# Mutating an antibody against retinitis pigmentosa 1-like 1 protein

The target is the doublecortin domain of mouse retinitis pigmentosa 1-like 1 protein: KKITFLKRGDPQFAGVRLAVHQRTFKTFSSLMDELSQRMPLSFGVRSVTTPRGLHGLSALEQLQDGGCYLCSDRKPPKTSREPGR

The starting binder is an antibody Fv: VH: EVQLLESGGGLVQPGGSLRLSCAASGFKISDDSMSWVRQAPGKGLEWVSSINPGDGATYYADSVKGRFTISRDNSKNTLYLQMNSLRAEDTAVYYCARRRPFGSSPNGGMDVWGQGTTVTVSS VL: QAVLTQPASLSASPGASASLTCTLRSGFDVGNYQMYWYQQKPGSPPQYLLRYFTDSAKQQGSGVPSRFSGSKDASANAGILLISGLQSEDEADYYCMIRHLTKFVFGGGTKLTVL

Structure prediction before any mutation:
């Protein structure tokens, strides 16, 4: 999957494009650690959300090919146990 | 106090095997990214391998892939490096290091290192 | 593949400043990476100093004096470790590091001599 990750609240940041492959990023936390290396956030990436920031992601399966998602150093919204809230 | 202590180094012939251990205290190794970093005599630091917190996903430098295996035993709070098919260029001091993932600490760097254990590969 | 290049040695006087450069290979943009710095004294393991991405996204290691600071020189595609007010105990080897696609890359190290 080719996915674009943006920094929440920073439209000047060009974003990070990654090929998300299960062999490279086995878990969502591994992906978040890589994103933290590539984004200028004081506390690293703590949450990944849909573009409007309404829906938090917690699993690689939730990412769609060609998708675009927001990264933030704030606490994540509710996890996949209660999706769509 | 957070500490890391490596052991298992020694003299081995080319083609031989060794297993290094890194005993951790003061934290759970399953919570952090753990790495092996080596330093050949008079040379710089070279990353060898890492194991992720939680799921235990492993990563290797190209120079050791297929020959070395990183693992951990969470019940013993110990990190391991199984080294097979050893070569002269594997001669180095081997350090284990802890890297806190971002989130609970904005660190991200390898903030705790052991004193190292020496591996000499010589015929 | 990502490569970090550091000068092998650098000398500076006590009380002066030293600027240690860490150049990222062409094809990679230093502006897209957290740059980590480590100090190593003879006979000892490395010690984490700091990381730098931008002035608003950086972190000093625990107990590391404020005279150590990071920056970047975009035109040289390099990270920079600045050590001001040099003291004799700053004589050491200094390594930069980045993480790229799950792998860590260290620079070759700079031996800083304080004369």
């Amino acid at each position: 999957k080719k996915i674009t990750f943006l920094k929440r609240g920073d439209p000047q940041f060009a974003g990070v494009r990654l090929a998300v492959h299960q062999r490279t990023f086995k878990t969502f936390s591994s992906l978040m650690d890589e994103l933290s290396q590539r984004m200028p956030l004081s506390f690293g990436v703590r949450s990944v959300t849909t573009p409007r920031g309404l829906h938090g992601l917690s699993a690689l399966e939730q990412l769609q090919d060609g998708g675009c998602y927001l990264c933030s150093d704030r606490k994540p919204p509710k996890t996949s146990r209660e999706p769509g809230r | 106090e957070v500490q890391l202590l490596e052991s298992g180094g020694g003299l081995v012939q080319p083609g031989g095997s060794l297993r290094l251990s890194c005993a951790a205290s003061g934290f759970k190794i399953s919570d952090d990214s753990m790495s092996w970093v080596r330093q050949a005599p008079g040379k710089g630091l070279e990353w060898v391998s890492s194991i992720n917190p939680g799921d235990g996903a492993t990563y290797y430098a190209d120079s050791v892939k297929g020959r070395f295996t990183i693992s951990r035993d969470n019940s013993k709070n110990t990190l391991y490096l199984q080294m097979n098919s050893l070569r002269a260029e594997d001669t180095a001091v081997y350090y284990c290091a802890r890297r806190r993932p971002f989130g609970s600490s904005p660190n991200g760097g390898m903030d705790v290192w052991g004193q190292g254990t020496t591996v000499t590969v010589s015929s | 593949q990502a490569v970090l290049t550091q000068p092998a040695s650098l000398s500076a006087s006590p009380g002066a400043s030293a600027s240690l450069t860490c150049t990222l290979r062409s094809g990679f943009d230093v502006g897209n990476y957290q740059m980590y710095w480590y100090q190593q004294k003879p006979g000892s393991p490395p010690q984490y100093l700091l990381r730098y991405f931008t002035d608003s996204a950086k972190q000093q290691g625990s107990g590391v004096p404020s005279r150590f600071s990071g920056s970047k020189d975009a035109s040289a595609n390099a990270g920079i470790l600045l050590i001001s007010g040099l003291q004799s105990e700053d004589e050491a080897d200094y390594y930069c590091m980045i993480r790229h696609l799950t792998k860590f890359v260290f620079g070759g190290g700079t031996k800083l001599t304080v004369l």

The site centers on a target helix carrying Ser30, Asp33, Glu34, Gln37 and Arg38. The loop before it presents Lys26 and Thr27 to the heavy chain, while the loop after it, Met39 to Gly44, meets both chains. Residues are numbered sequentially along each chain.

All structures and binding effects here are computed estimates that experiments would need to confirm. Each variant is compared with the parent sequence, meaning the best design so far.

## Heavy-chain D55N with light-chain N32E

The variant with heavy-chain D55N and light-chain N32E is predicted to bind the target less favorably than the parent sequence. In the parent, heavy-chain Asp55 rests against target Thr27 and hydrogen-bonds to it, while light-chain Asn32 has a backbone hydrogen bond with target Arg38. The variant has no reliable model, and neither mutation can be blamed alone. Both are dropped.

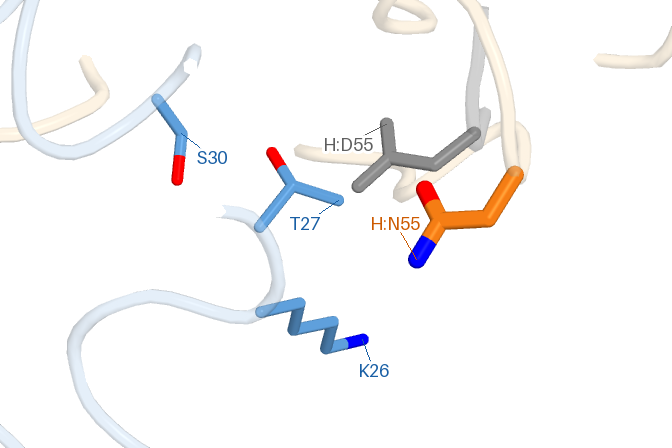
Heavy-chain D55N, with the old side chain in gray, the new one in orange, and target Lys26, Thr27 and Ser30 in blue. The close-ups each come from a single predicted structure, whose polar contacts are dashed; the text follows the consensus of the predictions, so the two can differ.

## Light-chain R51S

For light-chain R51S, predicted binding is about steady. This framework arginine hydrogen-bonds to the backbone of target Ser42, whereas the short serine makes no lasting contact. Heavy-chain Asn107 picks up a bond to that same backbone, which may compensate. The parent keeps its arginine.

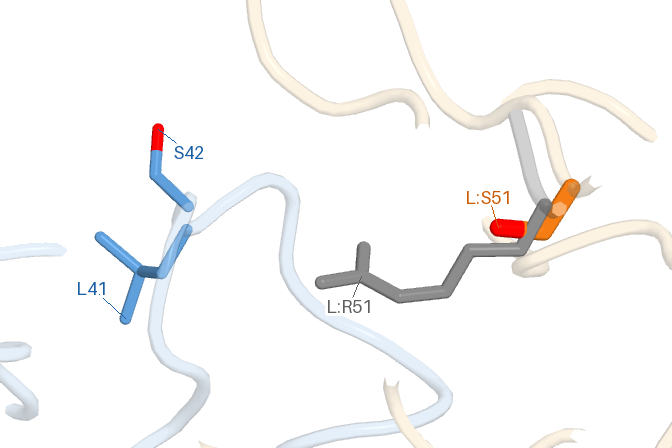
Light-chain R51S beside target Leu41 and Ser42.

## Heavy-chain Y59S with light-chain R51T

Combining heavy-chain Y59S with light-chain R51T loosens the binder's predicted hold. In the parent, heavy-chain Tyr59 only grazes target Thr24, Lys26 and Ser30, and light-chain Arg51 bonds to target Ser42. Shortening both side chains may remove too much support, but the variant's pose is too uncertain to tell. Neither mutation is kept.

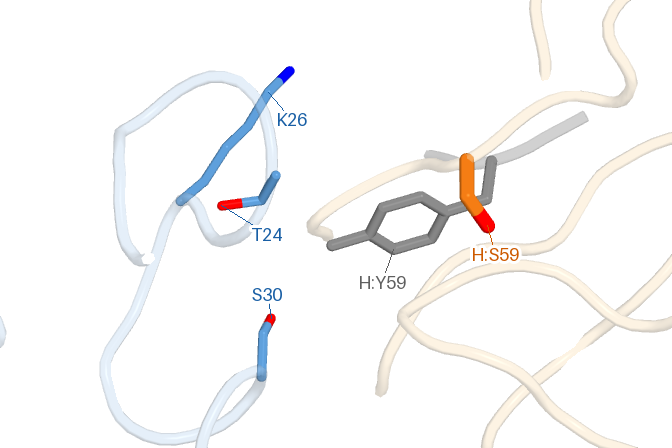
Heavy-chain Y59S with target Thr24, Lys26 and Ser30.

## Light-chain N32Q

Within the light chain, N32Q leaves predicted affinity essentially unchanged. Glutamine retains the backbone hydrogen bond with target Arg38, and its extra length adds no contact of its own. Elsewhere, heavy-chain Lys65 comes near target Arg23, a potentially unfavorable meeting of positive charges. The parent sequence stands.

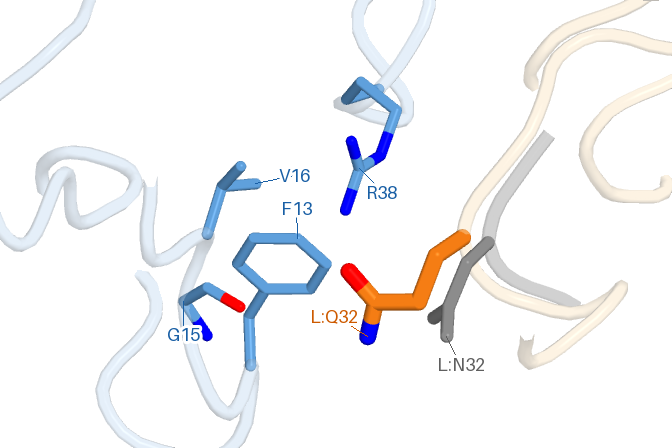
Light-chain N32Q with target Phe13, Gly15, Val16 and Arg38.

## Light-chain N32E

In simulations, the light-chain N32E variant is predicted to bind about as favorably as the parent, and it is not adopted. Glutamate keeps the backbone bond with target Arg38 and adds a salt bridge to it. That pairing may only repay the cost of stripping water from two charges. The result also suggests that the earlier loss involves heavy-chain D55N, alone or in combination.

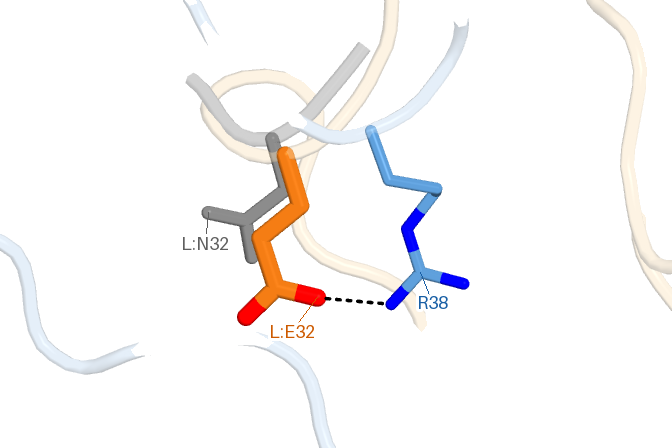
Light-chain N32E next to target Arg38.

## Heavy-chain A57V

For heavy-chain A57V, computed binding stays roughly level. Alanine in this CDR-H2 position lies against target Lys26. Valine offers more nonpolar surface, but without a dependable pose its contacts are unknown. Alanine stays.

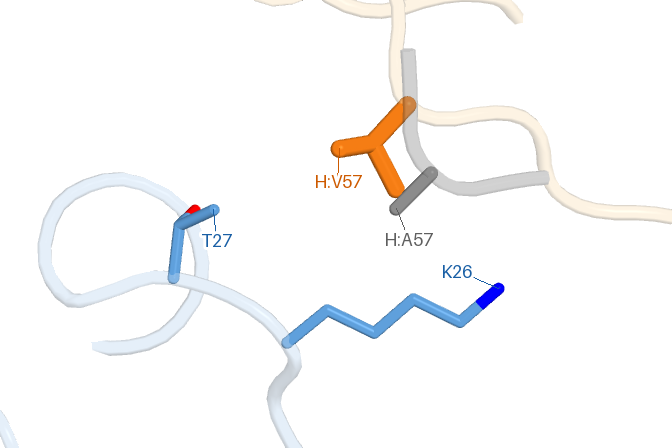
Heavy-chain A57V with target Lys26 and Thr27.

## Heavy-chain G103E

Heavy-chain G103E makes the modelled hold neither tighter nor looser. The CDR-H3 glycine brushes target Phe43 and Arg46, and glutamate only skims Arg46, forming no salt bridge. Neighboring heavy-chain Phe102 trades target Phe43 for Met32, Val45 and Arg46, apparently an even exchange. The mutation is left behind.

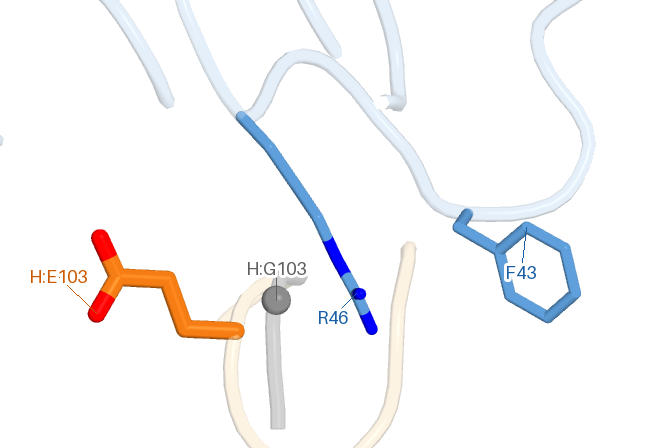
Heavy-chain G103E with target Phe43 and Arg46.

## Heavy-chain R99K

Within the heavy chain, R99K decreases predicted affinity. The CDR-H3 arginine forms a salt bridge with target Asp33. Lysine preserves the charge, so arginine's longer reach and forked hydrogen-bonding tip may be what matters, though there is no trustworthy structure of the variant to check. Arginine is retained.

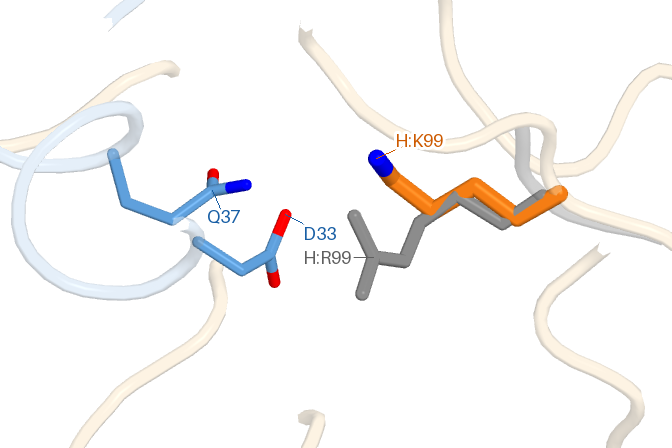
Heavy-chain R99K with target Asp33 and Gln37.

## Heavy-chain D55Y with light-chain T102Y

The variant carrying heavy-chain D55Y and light-chain T102Y is expected to bind less favorably than the parent. In the parent, heavy-chain Asp55 bonds to target Thr27, and light-chain Thr102 has a backbone hydrogen bond with target Glu34. Bulky rings could disturb either contact, but the variant cannot be placed reliably and the two effects cannot be separated. Both mutations are discarded.

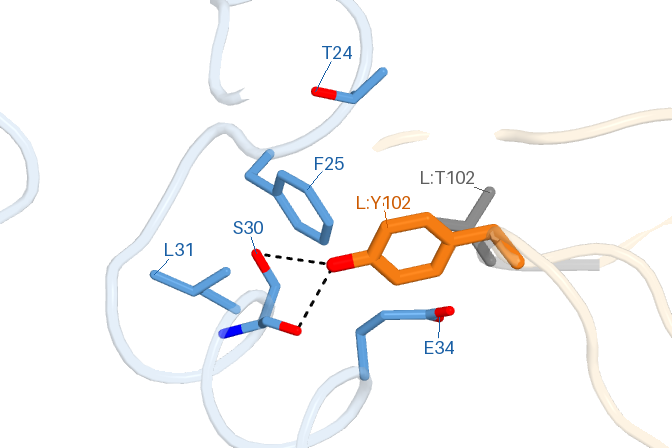
Light-chain T102Y with target Thr24, Phe25, Ser30, Leu31 and Glu34.

## Light-chain Q34Y

For light-chain Q34Y, predicted binding is far higher. At this CDR-L1 position, both residues press against target Gln37 and share a backbone-to-backbone hydrogen bond with it. Glutamine also bonds to the backbone of target Met39, whereas tyrosine reaches that of Leu41. Heavy-chain Phe102 gains contact with target Gln37 as well.

The rigid ring plausibly braces the helix while holding its hydroxyl against the following loop. This variant becomes the parent sequence.

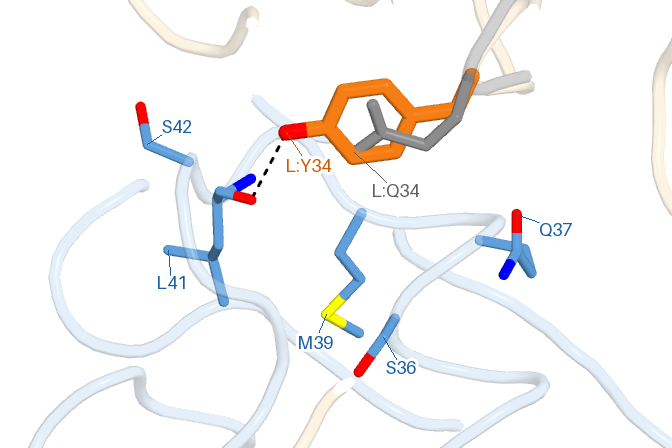
Light-chain Q34Y with target Gln37, Met39 and Leu41.

## Light-chain R99Y

Light-chain R99Y makes the computed hold much tighter. In the parent, this CDR-L3 arginine forms a salt bridge with target Asp33 and leans on Gln37. Tyrosine gives up the bridge and lies across target Asp33, Glu34 and Gln37. Heavy-chain Tyr59 also gains a bond to the backbone of target Lys26 and contact with Ser30.

Although the patch is acidic, covering it with a flat ring appears to be worth more here than matching its charge. R99Y joins Q34Y in the parent sequence.

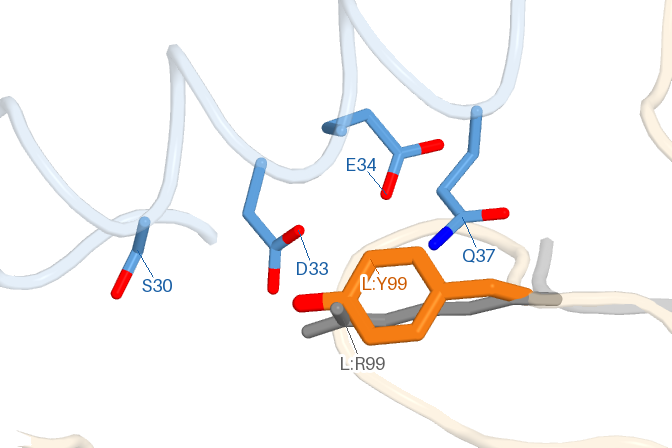
Light-chain R99Y with target Ser30, Asp33, Glu34 and Gln37.

## Heavy-chain N52D

Within the heavy chain, N52D lowers expected affinity. The CDR-H2 asparagine hydrogen-bonds to target Ser30, while aspartate makes only glancing contact with Ser30 and Thr27. Nearby, heavy-chain Asp55 lets go of target Thr27 and heavy-chain Tyr59 loses target Ser30, though heavy-chain Ala57 gains contact with target Lys26.

Aspartate lacks asparagine's hydrogen-bond donor and may repel heavy-chain Asp55, and either could unsettle the loop. Asparagine stays.

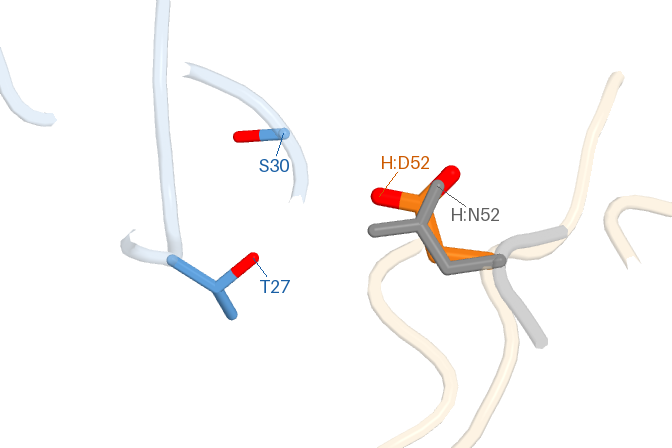
Heavy-chain N52D with target Thr27 and Ser30.

## Light-chain Y34S

In the simulated complex, the light-chain Y34S variant is predicted to bind less favorably than the parent. Serine keeps the contacts with target Gln37 and adds a bond to its backbone, but loses the bond to Leu41. Light-chain Arg51 and Ser56 also lose their bonds to target Ser42.

New heavy-chain contacts with target Ser29 and Phe43 do not make up the difference, which suggests that tyrosine's reach into the loop matters. Tyrosine remains.

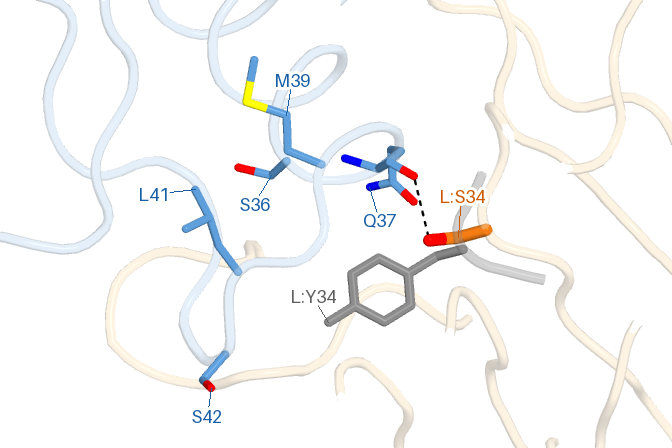
Light-chain Y34S with target Gln37, Leu41 and Ser42.

## Light-chain N32Q with light-chain A57V

For light-chain N32Q and A57V together, predicted binding is slightly higher. In this parent, light-chain Asn32 only grazes target Gln37 and Arg38, and glutamine restores the backbone bond with Arg38. Light-chain Val57 sits against target Pro40 and Leu41, as alanine does, perhaps more snugly. Heavy-chain Gly108 gains a backbone bond with target Gln37, while light-chain Ser56 loses its bond with target Ser42.

N32Q alone is neutral in an earlier parent and this A57V is never tested alone, so the small gain belongs to the pair. Both are kept.

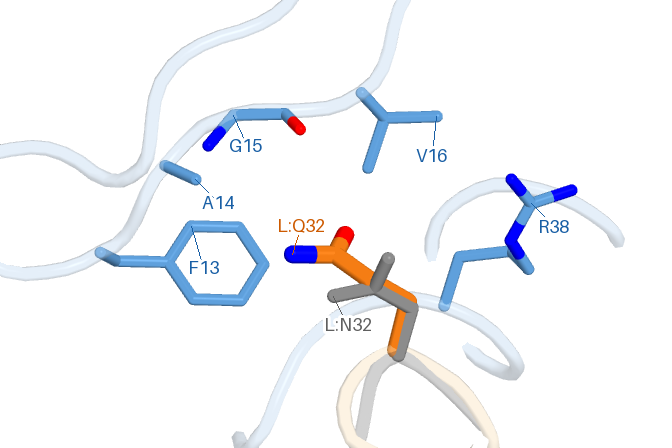
Light-chain N32Q with target Phe13, Ala14, Gly15, Val16 and Arg38.

## The resulting design

The best design overall carries light-chain N32Q, Q34Y, A57V and R99Y: VH: EVQLLESGGGLVQPGGSLRLSCAASGFKISDDSMSWVRQAPGKGLEWVSSINPGDGATYYADSVKGRFTISRDNSKNTLYLQMNSLRAEDTAVYYCARRRPFGSSPNGGMDVWGQGTTVTVSS VL: QAVLTQPASLSASPGASASLTCTLRSGFDVGQYYMYWYQQKPGSPPQYLLRYFTDSVKQQGSGVPSRFSGSKDASANAGILLISGLQSEDEADYYCMIYHLTKFVFGGGTKLTVL

It is predicted to bind far better than the starting antibody, and its interface is modelled with confidence.

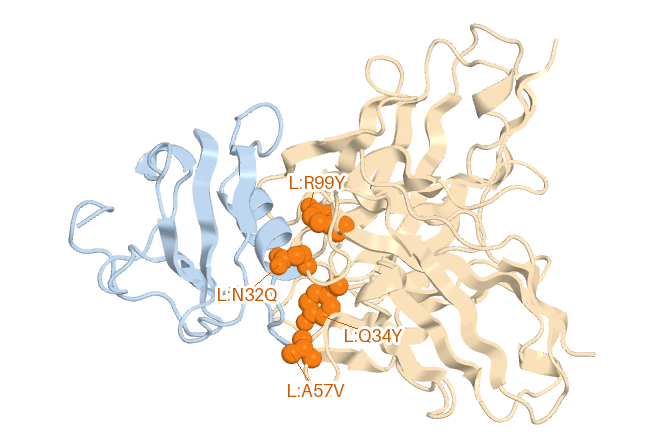
The whole final complex, with the target in pale blue, the binder in pale orange, and the side chains that differ from the start as orange spheres.

## What this target wants from a binder

The predictions favor aromatic side chains around target Gln37. The large gains come from light-chain Tyr34, which links that residue to the backbone of target Leu41, and light-chain Tyr99, which covers the helix's acidic face. Light-chain Tyr36 and heavy-chain Phe102 complete the cluster, although neither is varied here.

On the heavy chain, the models favor specific polar partners: Arg99 for target Asp33, Asn52 for target Ser30 and, less certainly, Asp55 for target Thr27. Light-chain position 32, beside target Arg38, accepts several polar residues. Glutamine there, paired with light-chain Val57 against target Pro40 and Leu41, gives a slight predicted edge.

The predictions argue against shrinking light-chain Tyr34 to serine, and against the seemingly conservative heavy-chain mutations R99K and N52D. Simply placing glutamate near target Arg38 or Arg46 brings no computed benefit. What the models reward most is close packing on the helix, supported by hydrogen bonds to the backbone of the adjoining loops.